Target, a hemerythrin HHE cation binding domain-containing protein from Alphaproteobacteria: MRGGERLQSGSAWEGGSRPDGGISKIGDACRSCLEQAIRKFETNHGRILTACEELEGLADGLPALPTNGSHLRLARRMGALLRDVHAEEEREILPVFASALGEEAVRDSVATLTEEHRTDEAFADEVCEVLMEWIAGERHHDAATLGYMLRGLFDNLRRHTARERDQLIGPACRRLASG

Starting antibody Fv, numbered sequentially along each chain: VH: QVQLQQSGAELVKPGASVKLSCKASGYDFTHYYMYWVKQRPGQGLEWIGEIYTRNGKTNFNEKFKSKATLTVDKSSSTAYMQLSSLTSEDSAVYYCTRMDAYDYWGQGTLVTVSA VL: DIQMTQSPASLSVSVGETVTITCRASENIDNDLAWYQQKQGKSPQLLVYAASNLADGVPSRFSGSGSGTQYSLKINSLQSEDFGSYYCQHEDDFKLTFGGGTKLEIK

In silico complex, binder last:
Amino acid sequence: MRGGERLQSGSAWEGGSRPDGGISKIGDACRSCLEQAIRKFETNHGRILTACEELEGLADGLPALPTNGSHLRLARRMGALLRDVHAEEEREILPVFASALGEEAVRDSVATLTEEHRTDEAFADEVCEVLMEWIAGERHHDAATLGYMLRGLFDNLRRHTARERDQLIGPACRRLASG
Amino acid sequence: QVQLQQSGAELVKPGASVKLSCKASGYDFTHYYMYWVKQRPGQGLEWIGEIYTRNGKTNFNEKFKSKATLTVDKSSSTAYMQLSSLTSEDSAVYYCTRMDAYDYWGQGTLVTVSA
Amino acid sequence: DIQMTQSPASLSVSVGETVTITCRASENIDNDLAWYQQKQGKSPQLLVYAASNLADGVPSRFSGSGSGTQYSLKINSLQSEDFGSYYCQHEDDFKLTFGGGTKLEIK
């Protein structure tokens, strides 16, 4: 389900018995939109974290490669996975969170997270290119180097998803709980 | 919105060749594999091959290696499949698809091989 | 290479019933399995990826499970729009394999 449409923005902090008109945030009118955006965020995090477990297993098994071909799927699809997830977050999820939590309050976080999306996509491309060369027998890097690259990738992705949870999902859940 | 728009139905004679197209829009065409799938009437799905749009590198189901040729045109974001030496066994719907975090399928192109 | 054996080939059931479709791989595929639904005259659509994760927008009455060589797709409380064909799919060593399909028909 897509994220909610932008509602009238403003500060609907708990302190206001403000009657109406000027500060209609994502409160009651778009509560379900925020809940849906959180579910999409968590689903995407699940996809990323599952891939991180696969990257870790691959790194742990080097120089041996899995016999079922999971390393090929990772090498071919990790970049696409990140780009699809990041595009949905930027287009449909983050705007809902910005509306719900206050655009100015999350501006720096959203900007930083969006820049990290590009950096992680580029790093994933580099790691996957080396992995494909390794698989093809063009081993310009030893197993230890490939292992460090794989671990760098899943560590970055885990750290990024944790930051999104702490800076966006957590605050949003607290807002929904306080009503 | 991601969309894969395939070329229209083809009626061709045995022994001829046909070139099918799959135009992509709504995403960066050059960072994804494109897969081609065959489905004969009333039958299941059968993978033909794939092409990496960045560099044109292909992999094929051995069954189709001599039957199908896959190419891409990056400037038009279009993938192509040429089927050669057509027989009645090649009468099918052919799909292009992108299978990643989100799956996108073309609408299919019906190829009918008839004398 | 890896072969995917899907069963049953067809199944006749009524709305509201619960159905289970199975897919057996010839060797361990480490949960790298997808399920697709295809309604008559339409393109296939992804239901489940990585054995158990629902694709975006798929109703919660669908669920995938399994590990190793044995996988299942379960449809709880079947709806009229769920009739069609179902395929499992795996990719390994630059080879993409579909199961033979299960046709789900109204009883």
């Amino acid at each position: 389900m897509r994220g909610g449409e932008r509602l009238q923005s403003g500060s609907a902090w708990e302190g206001g018995s403000r009657p109406d008109g000027g500060i209609s945030k994502i409160g009651d009118a778009c509560r379900s939109c925020l809940e849906q955006a959180i579910r999409k965020f968590e689903t995407n995090h699940g996809r990323i974290l599952t891939a991180c477990e696969e990257l870790e297993g691959l790194a742990d098994g080097l120089p041996a490669l899995p016999t079922n071909g999971s390393h090929l799927r990772l090498a071919r699809r990790m970049g696409a996975l990140l780009r699809d997830v990041h595009a949905e977050e930027e287009r449909e999820i983050l705007p809902v969170f910005a509306s719900a939590l206050g655009e100015e309050a999350v501006r720096d976080s959203v900007a930083t997270l969006t820049e990290e999306h590009r950096t992680d996509e580029a790093f994933a491309d580099e790691v996957c290119e080396v992995l494909m060369e390794w698989i093809a027998g063009e081993r310009h890097h030893d197993a230890a180097t490939l292992g460090y690259m794989l671990r760098g990738l899943f560590d970055n992705l885990r750290r990024h998803t944790a930051r999104e949870r702490d800076q966006l999902i957590g605050p949003a859940c607290r807002r929904l709980a306080s009503g | 919105q991601v969309q894969l728009q395939q070329s229209g139905a083809e009626l061709v004679k045995p022994g001829a060749s046909v070139k099918l197209s799959c135009k992509a829009s709504g995403y960066d065409f050059t960072h994804y594999y494109m897969y081609w799938v065959k489905q004969r009437p009333g039958q299941g799905l059968e993978w033909i091959g794939e092409i990496y749009t960045r560099n044109g590198k292909t992999n094929f189901n051995e069954k189709f290696k001599s039957k199908a040729t896959l190419t891409v045109d990056k400037s038009s974001s279009t993938a192509y499949m040429q089927l050669s030496s057509l027989t009645s066994e090649d009468s099918a719907v052919y799909y292009c698809t992108r299978m990643d975090a989100y799956d996108y399928w073309g609408q299919g192109t019906l190829v009918t091989v008839s004398a | 290479d890896i072969q995917m054996t899907q069963s049953p080939a067809s199944l006749s059931v009524s709305v509201g019933e619960t159905v289970t479709i199975t897919c057996r791989a010839s060797e361990n595929i480490d949960n790298d399995l997808a399920w697709y639904q295809q309604k008559q005259g339409k393109s296939p659509q992804l239901l489940v990826y990585a054995a158990s994760n629902l694709a975006d927008g798929v109703p919660s009455r669908f669920s995938g499970s399994g590990s190793g060589t044995q996988y299942s797709l379960k449809i709880n409380s079947l709806q009229s729009e769920d009739f069609g064909s179902y395929y499992c799919q795996h990719e390994d060593d630059f080879k993409l394999t579909f199961g033979g399909g299960t046709k789900l028909e109204i009883k």

All structures and binding changes here are computed predictions, not measurements.

## Round 1

Q: Heavy-chain Tyr35 (CDR-H1) hydrogen-bonds to target Arg76 and Arg77, and Met99 (CDR-H3) to Arg77 through its backbone. What does Tyr35Asn + Met99Glu do?

A: It ranks far worse than the starting design, which remains the template, our best so far. No reliable complex emerges. Asparagine may be too short to reach the arginines, though either mutation could be responsible.

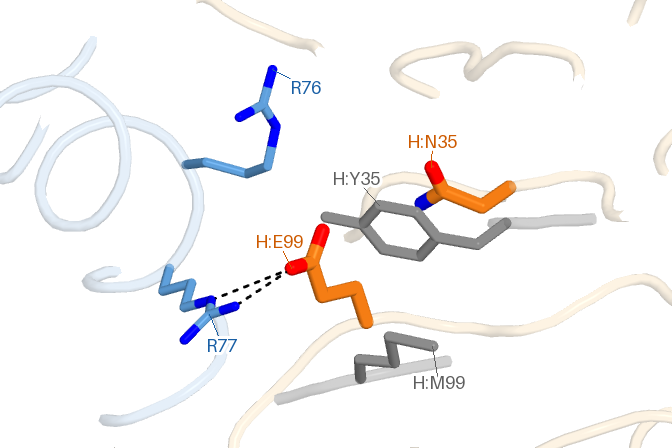
Heavy-chain Tyr35Asn + Met99Glu by target Arg76 and Arg77, with old side chains gray, new ones orange and target residues blue. Each close-up shows one of several predicted models, with close polar atoms joined by dashes; a bond that most other predictions lack is treated as absent in the text.

## Round 2

Q: In CDR-H1, heavy-chain Tyr32 touches target Ala80 and hydrogen-bonds to Asp84, while Tyr33 rests against Arg76. How does Tyr32Glu + Tyr33Arg fare?

A: It is predicted to weaken binding. The placement is uncertain, but each new charge could face a like charge on the target.

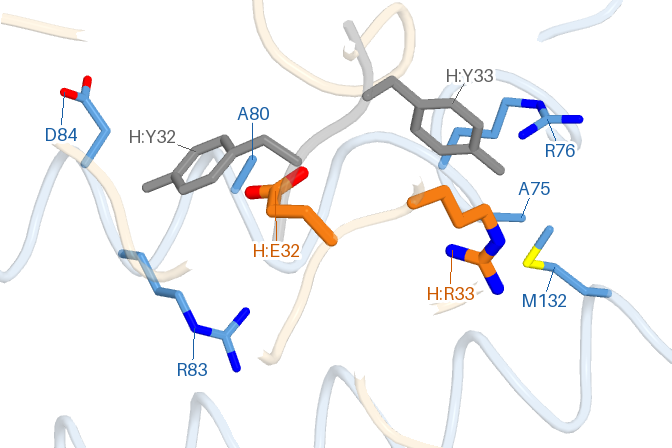
Heavy-chain Tyr32Glu + Tyr33Arg near target Arg76, Ala80 and Asp84.

## Round 3

Q: Heavy-chain Tyr102 (CDR-H3) lies against target Asp84 and hydrogen-bonds to Glu88; light-chain Ala55 (CDR-L2) has no steady contact. What follows from Tyr102Phe + Ala55Glu?

A: A predicted gain, and a new template. The binder shifts, bringing heavy-chain Tyr32 against target Asp84. Phe102 loses the Glu88 bond but keeps its packing and backbone bond with Asp84, while Glu55 finds no steady partner. The hydroxyl seems dispensable, but neither mutation can be credited alone.

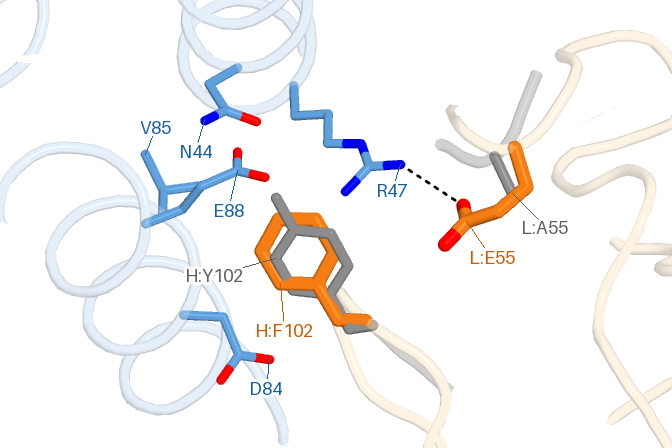
Heavy-chain Tyr102Phe + light-chain Ala55Glu near target Arg47, Asp84 and Glu88.

## Round 4

Q: Heavy-chain His31, Tyr32 and Tyr33 line CDR-H1 against target Arg83, Ala80 and Asp84, and Arg76, respectively. What about His31Tyr + Tyr32Asp + Tyr33Phe?

A: Predicted affinity decreases sharply, with no dependable model of the complex. An acid replacing the ring beside target Asp84 is one possible cause.

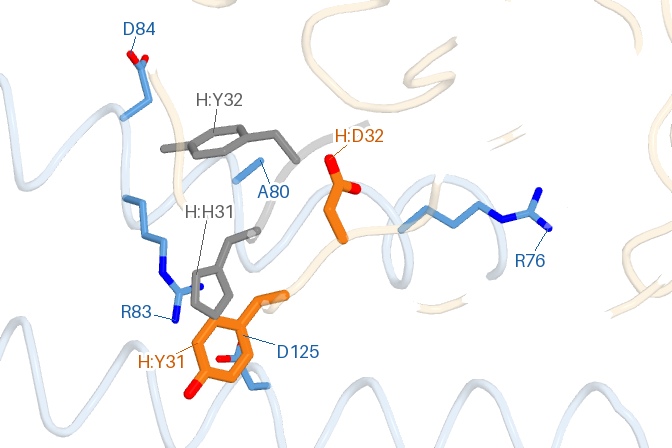
Heavy-chain His31Tyr + Tyr32Asp near target Ala80, Arg83 and Asp84.

## Round 5

Q: Heavy-chain His31 touches target Arg83, while Tyr32 and Phe102 both meet Asp84. Where does His31Asp + Tyr32Ile + Phe102Trp rank?

A: Far lower, and its placement is unresolved. Losing the ring at 32 or crowding position 102 might explain it.

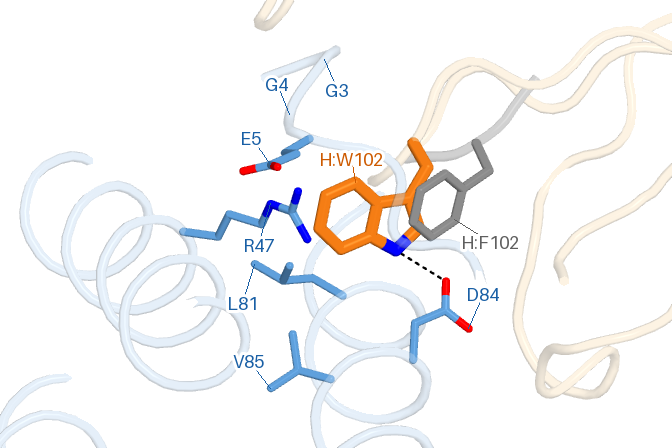
Heavy-chain Phe102Trp near target Arg47, Leu81, Asp84 and Val85.

## Round 6

Q: Heavy-chain Phe102 sits against target Asp84, and light-chain Asp30 (CDR-L1) grazes Asn68. What does Phe102Asn + Asp30Glu bring?

A: A predicted loss. Asn102 hydrogen-bonds to target Asp84 and Glu30 to Asn68, but the binder shifts and heavy-chain Tyr35 loses its bonds to Arg76 and Arg77. The new contacts apparently cannot compensate.

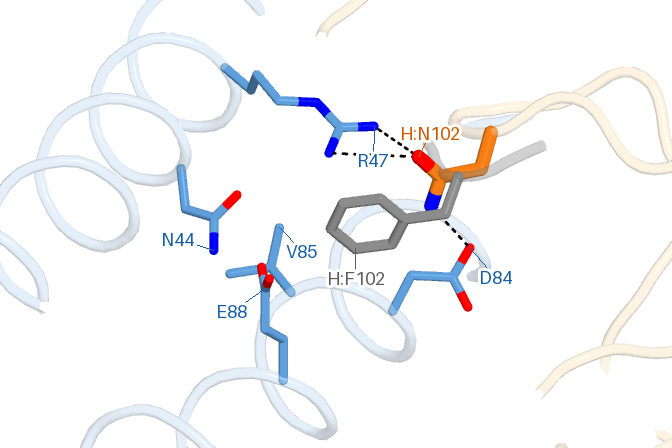
Heavy-chain Phe102Asn near target Asp84, Val85 and Glu88.

## Round 7

Q: Light-chain Asp30 only brushes target Asn68. What does Asp30Asn do alone?

A: The ranking is essentially unchanged, so the template stays. The contact remains faint, suggesting that this charge matters little.

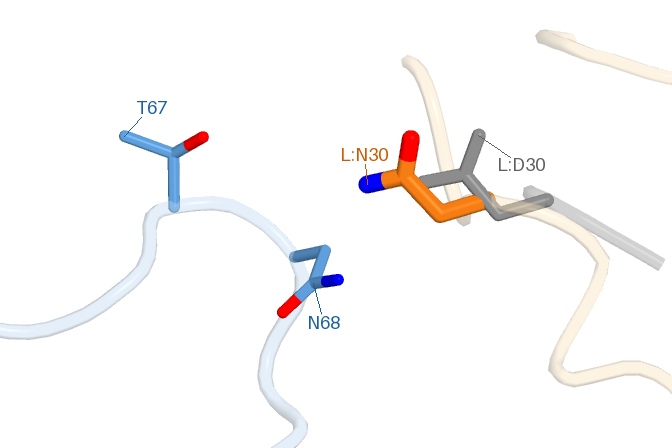
Light-chain Asp30Asn beside target Thr67 and Asn68.

## Round 8

Q: Light-chain Asp56 (CDR-L2) has no steady partner in the template. How does Asp56Tyr compare?

A: It ranks about level and is not kept. Tyr56 hydrogen-bonds to target Gln36, but a bond at the rim may be worth little more than the bonds to water it replaces.

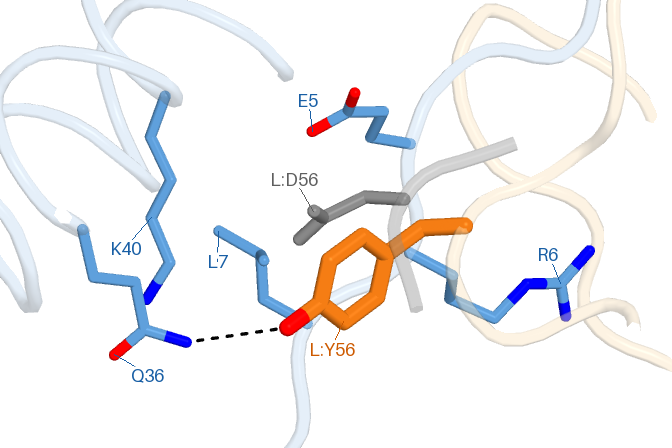
Light-chain Asp56Tyr near target Gln36 and Lys40.

## Round 9

Q: Heavy-chain Phe102 meets target Asp84 through packing and a backbone hydrogen bond. What happens with Phe102Pro?

A: It ranks worse. Pro102 makes no steady contact, and the shifted binder also loses heavy-chain Tyr32's hold on target Asp84, despite new contacts elsewhere. Proline lacks both an aromatic ring and a backbone NH, and either could matter.

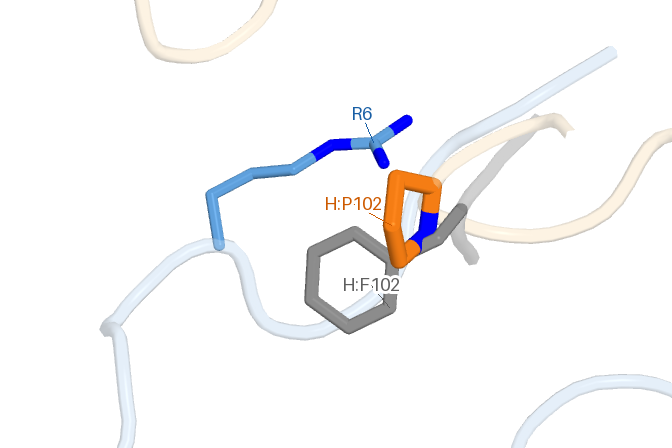
Heavy-chain Phe102Pro near target Arg6, with the old binder laid onto the new pose.

## Round 10

Q: Heavy-chain Met99 bonds to target Arg77 through its backbone, and light-chain Phe94 (CDR-L3) leans on Leu72 and Arg76. What comes of Met99Ile + Phe94Tyr?

A: Predicted affinity increases, and both mutations enter the template. Ile99 keeps the backbone bond, while Tyr94 only skims target Arg76. The binder shifts and heavy-chain Asp100 gains a salt bridge to Arg77, so the benefit may be indirect.

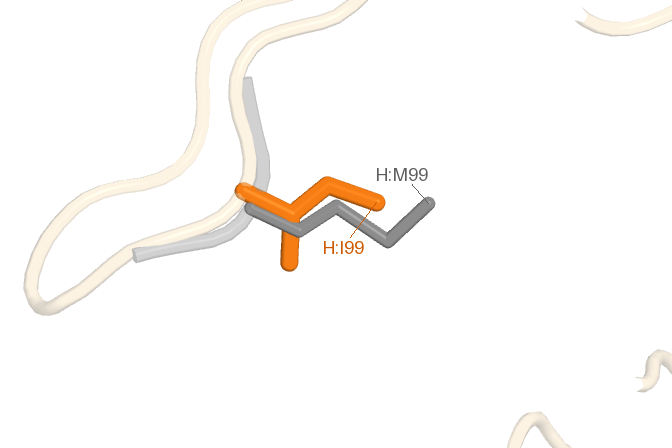
Heavy-chain Met99Ile, with no target residue close enough to draw.

## Round 11

Q: Heavy-chain Tyr35 hydrogen-bonds to target Arg76 and Arg77, and light-chain framework Tyr49 bonds and packs with Arg47. How does Tyr35Phe + Tyr49Lys rank?

A: Lower, with the binder docked differently. Phe35 merely touches target Arg76, and Lys49 has no steady contact. The missing hydroxyls, or a positive charge near Arg47, may be responsible.

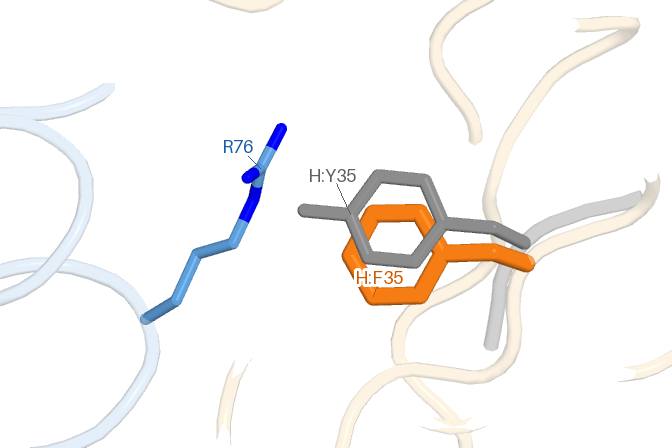
Heavy-chain Tyr35Phe by target Arg76, with the old binder laid onto the new pose.

## Round 12

Q: Heavy-chain Tyr32 touches target Ala80 and hydrogen-bonds to Asp84. In CDR-L3, light-chain Asp93 touches Leu72 and Lys95 has no steady contact. What does Tyr32Phe + Asp93Trp + Lys95Ile do?

A: It is predicted to strengthen binding and becomes the template. Phe32 keeps its packing without the bond, and Ile95 stays clear. Trp93 spreads over target Gly69, His71 and Leu72, and a shift brings light-chain Tyr94 against Leu72 and Arg76. Greater buried surface plausibly helps, though no mutation is tested separately.

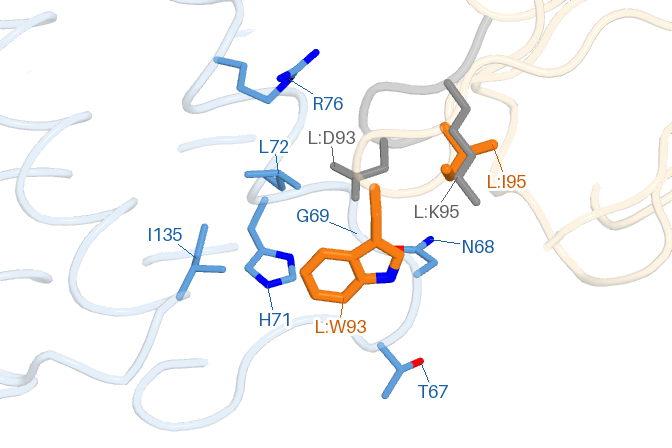
Light-chain Asp93Trp + Lys95Ile near target Gly69, His71 and Leu72.

## Round 13

Q: Heavy-chain Phe32 and Asp100 (CDR-H3) touch target Ala80, and light-chain Glu91 (CDR-L3) forms salt bridges with Arg76 and Arg77. What about Phe32Asn + Asp100Ser + Glu91Ser?

A: A large predicted loss. Asn32 hardly reaches target Ala80, while Ser100 hydrogen-bonds to Asp84 and Ser91 to Arg77. These small neutral groups probably cannot replace ring packing and charge pairing.

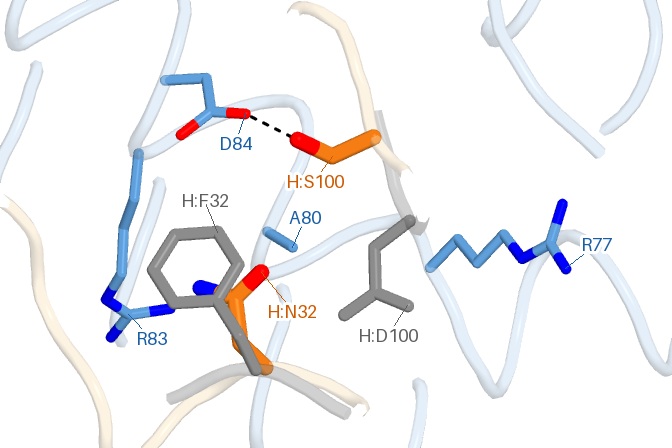
Heavy-chain Phe32Asn + Asp100Ser near target Arg77, Ala80 and Asp84.

## Round 14

Q: In CDR-H2, heavy-chain Thr53 has no steady contact and Arg54 grazes target Asp125. Where does Thr53Pro + Arg54Lys land?

A: About even with the template, which stays. Neither new residue holds the target, so these positions appear peripheral.

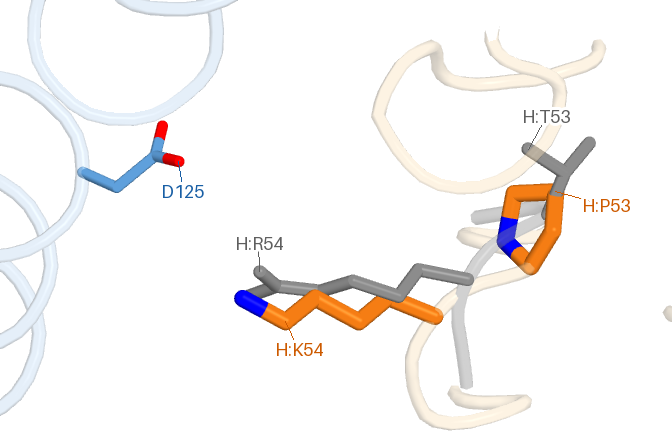
Heavy-chain Thr53Pro + Arg54Lys near target Asp125.

## Round 15

Q: Heavy-chain Tyr33 and light-chain Tyr49 pack and hydrogen-bond with target Arg76 and Arg47, respectively. What follows from Tyr33Leu + Tyr49Leu?

A: The design ranks much worse, with no trustworthy binding arrangement. A likely reason is that leucine offers arginine neither an aromatic face nor a hydroxyl.

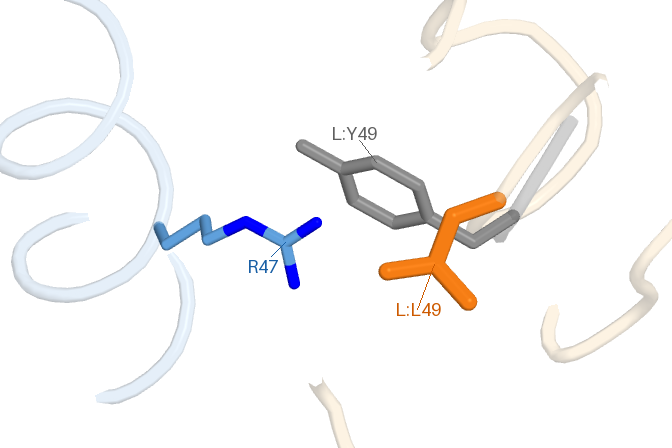
Light-chain Tyr49Leu by target Arg47, with the variant laid onto the earlier design's pose.

## Round 16

Q: Heavy-chain Tyr33 meets target Arg76 with both ring and hydroxyl. How does Tyr33Phe fare alone?

A: Predicted affinity decreases. Phe33 still packs against Arg76, but the hydrogen bond is gone and some contacts elsewhere rearrange. This single mutation suggests that the hydroxyl itself contributes.

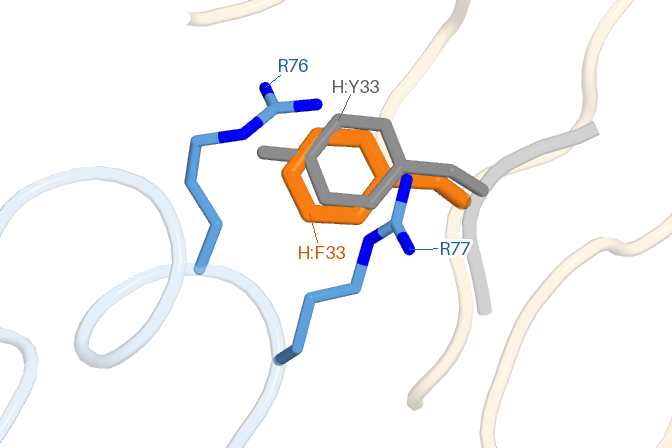
Heavy-chain Tyr33Phe beside target Arg76 and Arg77.

## Round 17

Q: Light-chain Asp92 (CDR-L3) lightly touches target Asn68 and Arg73. What does Asp92Phe do?

A: It ranks better and is kept. Phe92 packs against target Asn68, although light-chain Asp30 loses a hydrogen bond there. Covering this loop with a ring seems more useful than a loosely engaged acid.

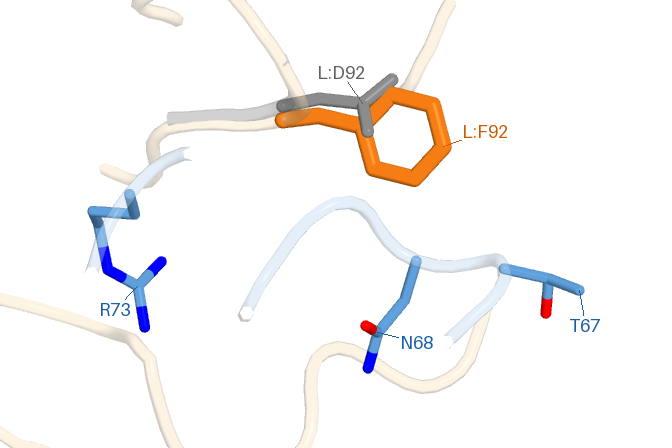
Light-chain Asp92Phe near target Thr67, Asn68 and Arg73.

## What the predictions favor

The round 17 design is the overall best, ranking far better than the start with a confidently predicted interface. It carries heavy-chain Tyr32Phe + Met99Ile + Tyr102Phe and light-chain Ala55Glu + Asp92Phe + Asp93Trp + Phe94Tyr + Lys95Ile.

Final sequence: VH: QVQLQQSGAELVKPGASVKLSCKASGYDFTHFYMYWVKQRPGQGLEWIGEIYTRNGKTNFNEKFKSKATLTVDKSSSTAYMQLSSLTSEDSAVYYCTRIDAFDYWGQGTLVTVSA VL: DIQMTQSPASLSVSVGETVTITCRASENIDNDLAWYQQKQGKSPQLLVYAASNLEDGVPSRFSGSGSGTQYSLKINSLQSEDFGSYYCQHEFWYILTFGGGTKLEIK

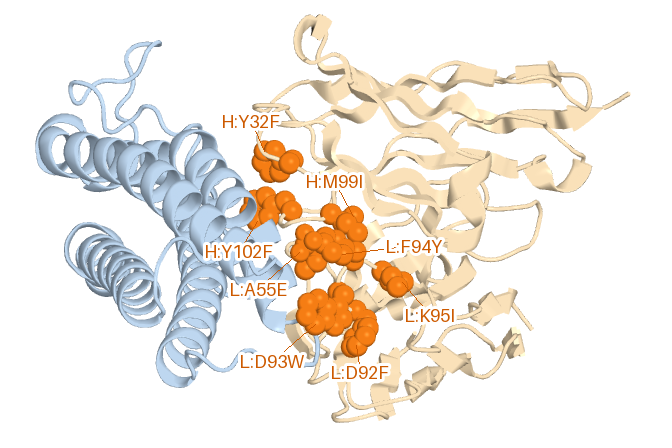
The final complex, with the target pale blue, the binder pale orange and the changed side chains as orange spheres.

Around the target's arginines, the predictions favor acids and tyrosines. Heavy-chain Tyr33, Tyr35 and Glu50 engage Arg76, and light-chain Glu91 pairs with Arg76 and Arg77. Light-chain Asp32 pairs with Arg73, while Tyr49 and, in the final model, Glu55 hold Arg47.

Around target Ala80 and Asp84, they favor phenylalanine at heavy-chain 32 and 102, alongside a salt bridge from Arg98 and close packing by Ala101. From target Asn68 to Leu72, they favor aromatic rings at light-chain 92, 93 and 94.

The predictions argue against stripping hydroxyls from arginine-facing tyrosines, putting acids at heavy-chain 32, placing proline at 102, or trading central rings and salt bridges for small polar groups. Much of this evidence comes from combined mutations, with heavy-chain Tyr33Phe and Phe102Pro the isolated cases. Added hydrogen bonds at the rim offer little predicted benefit.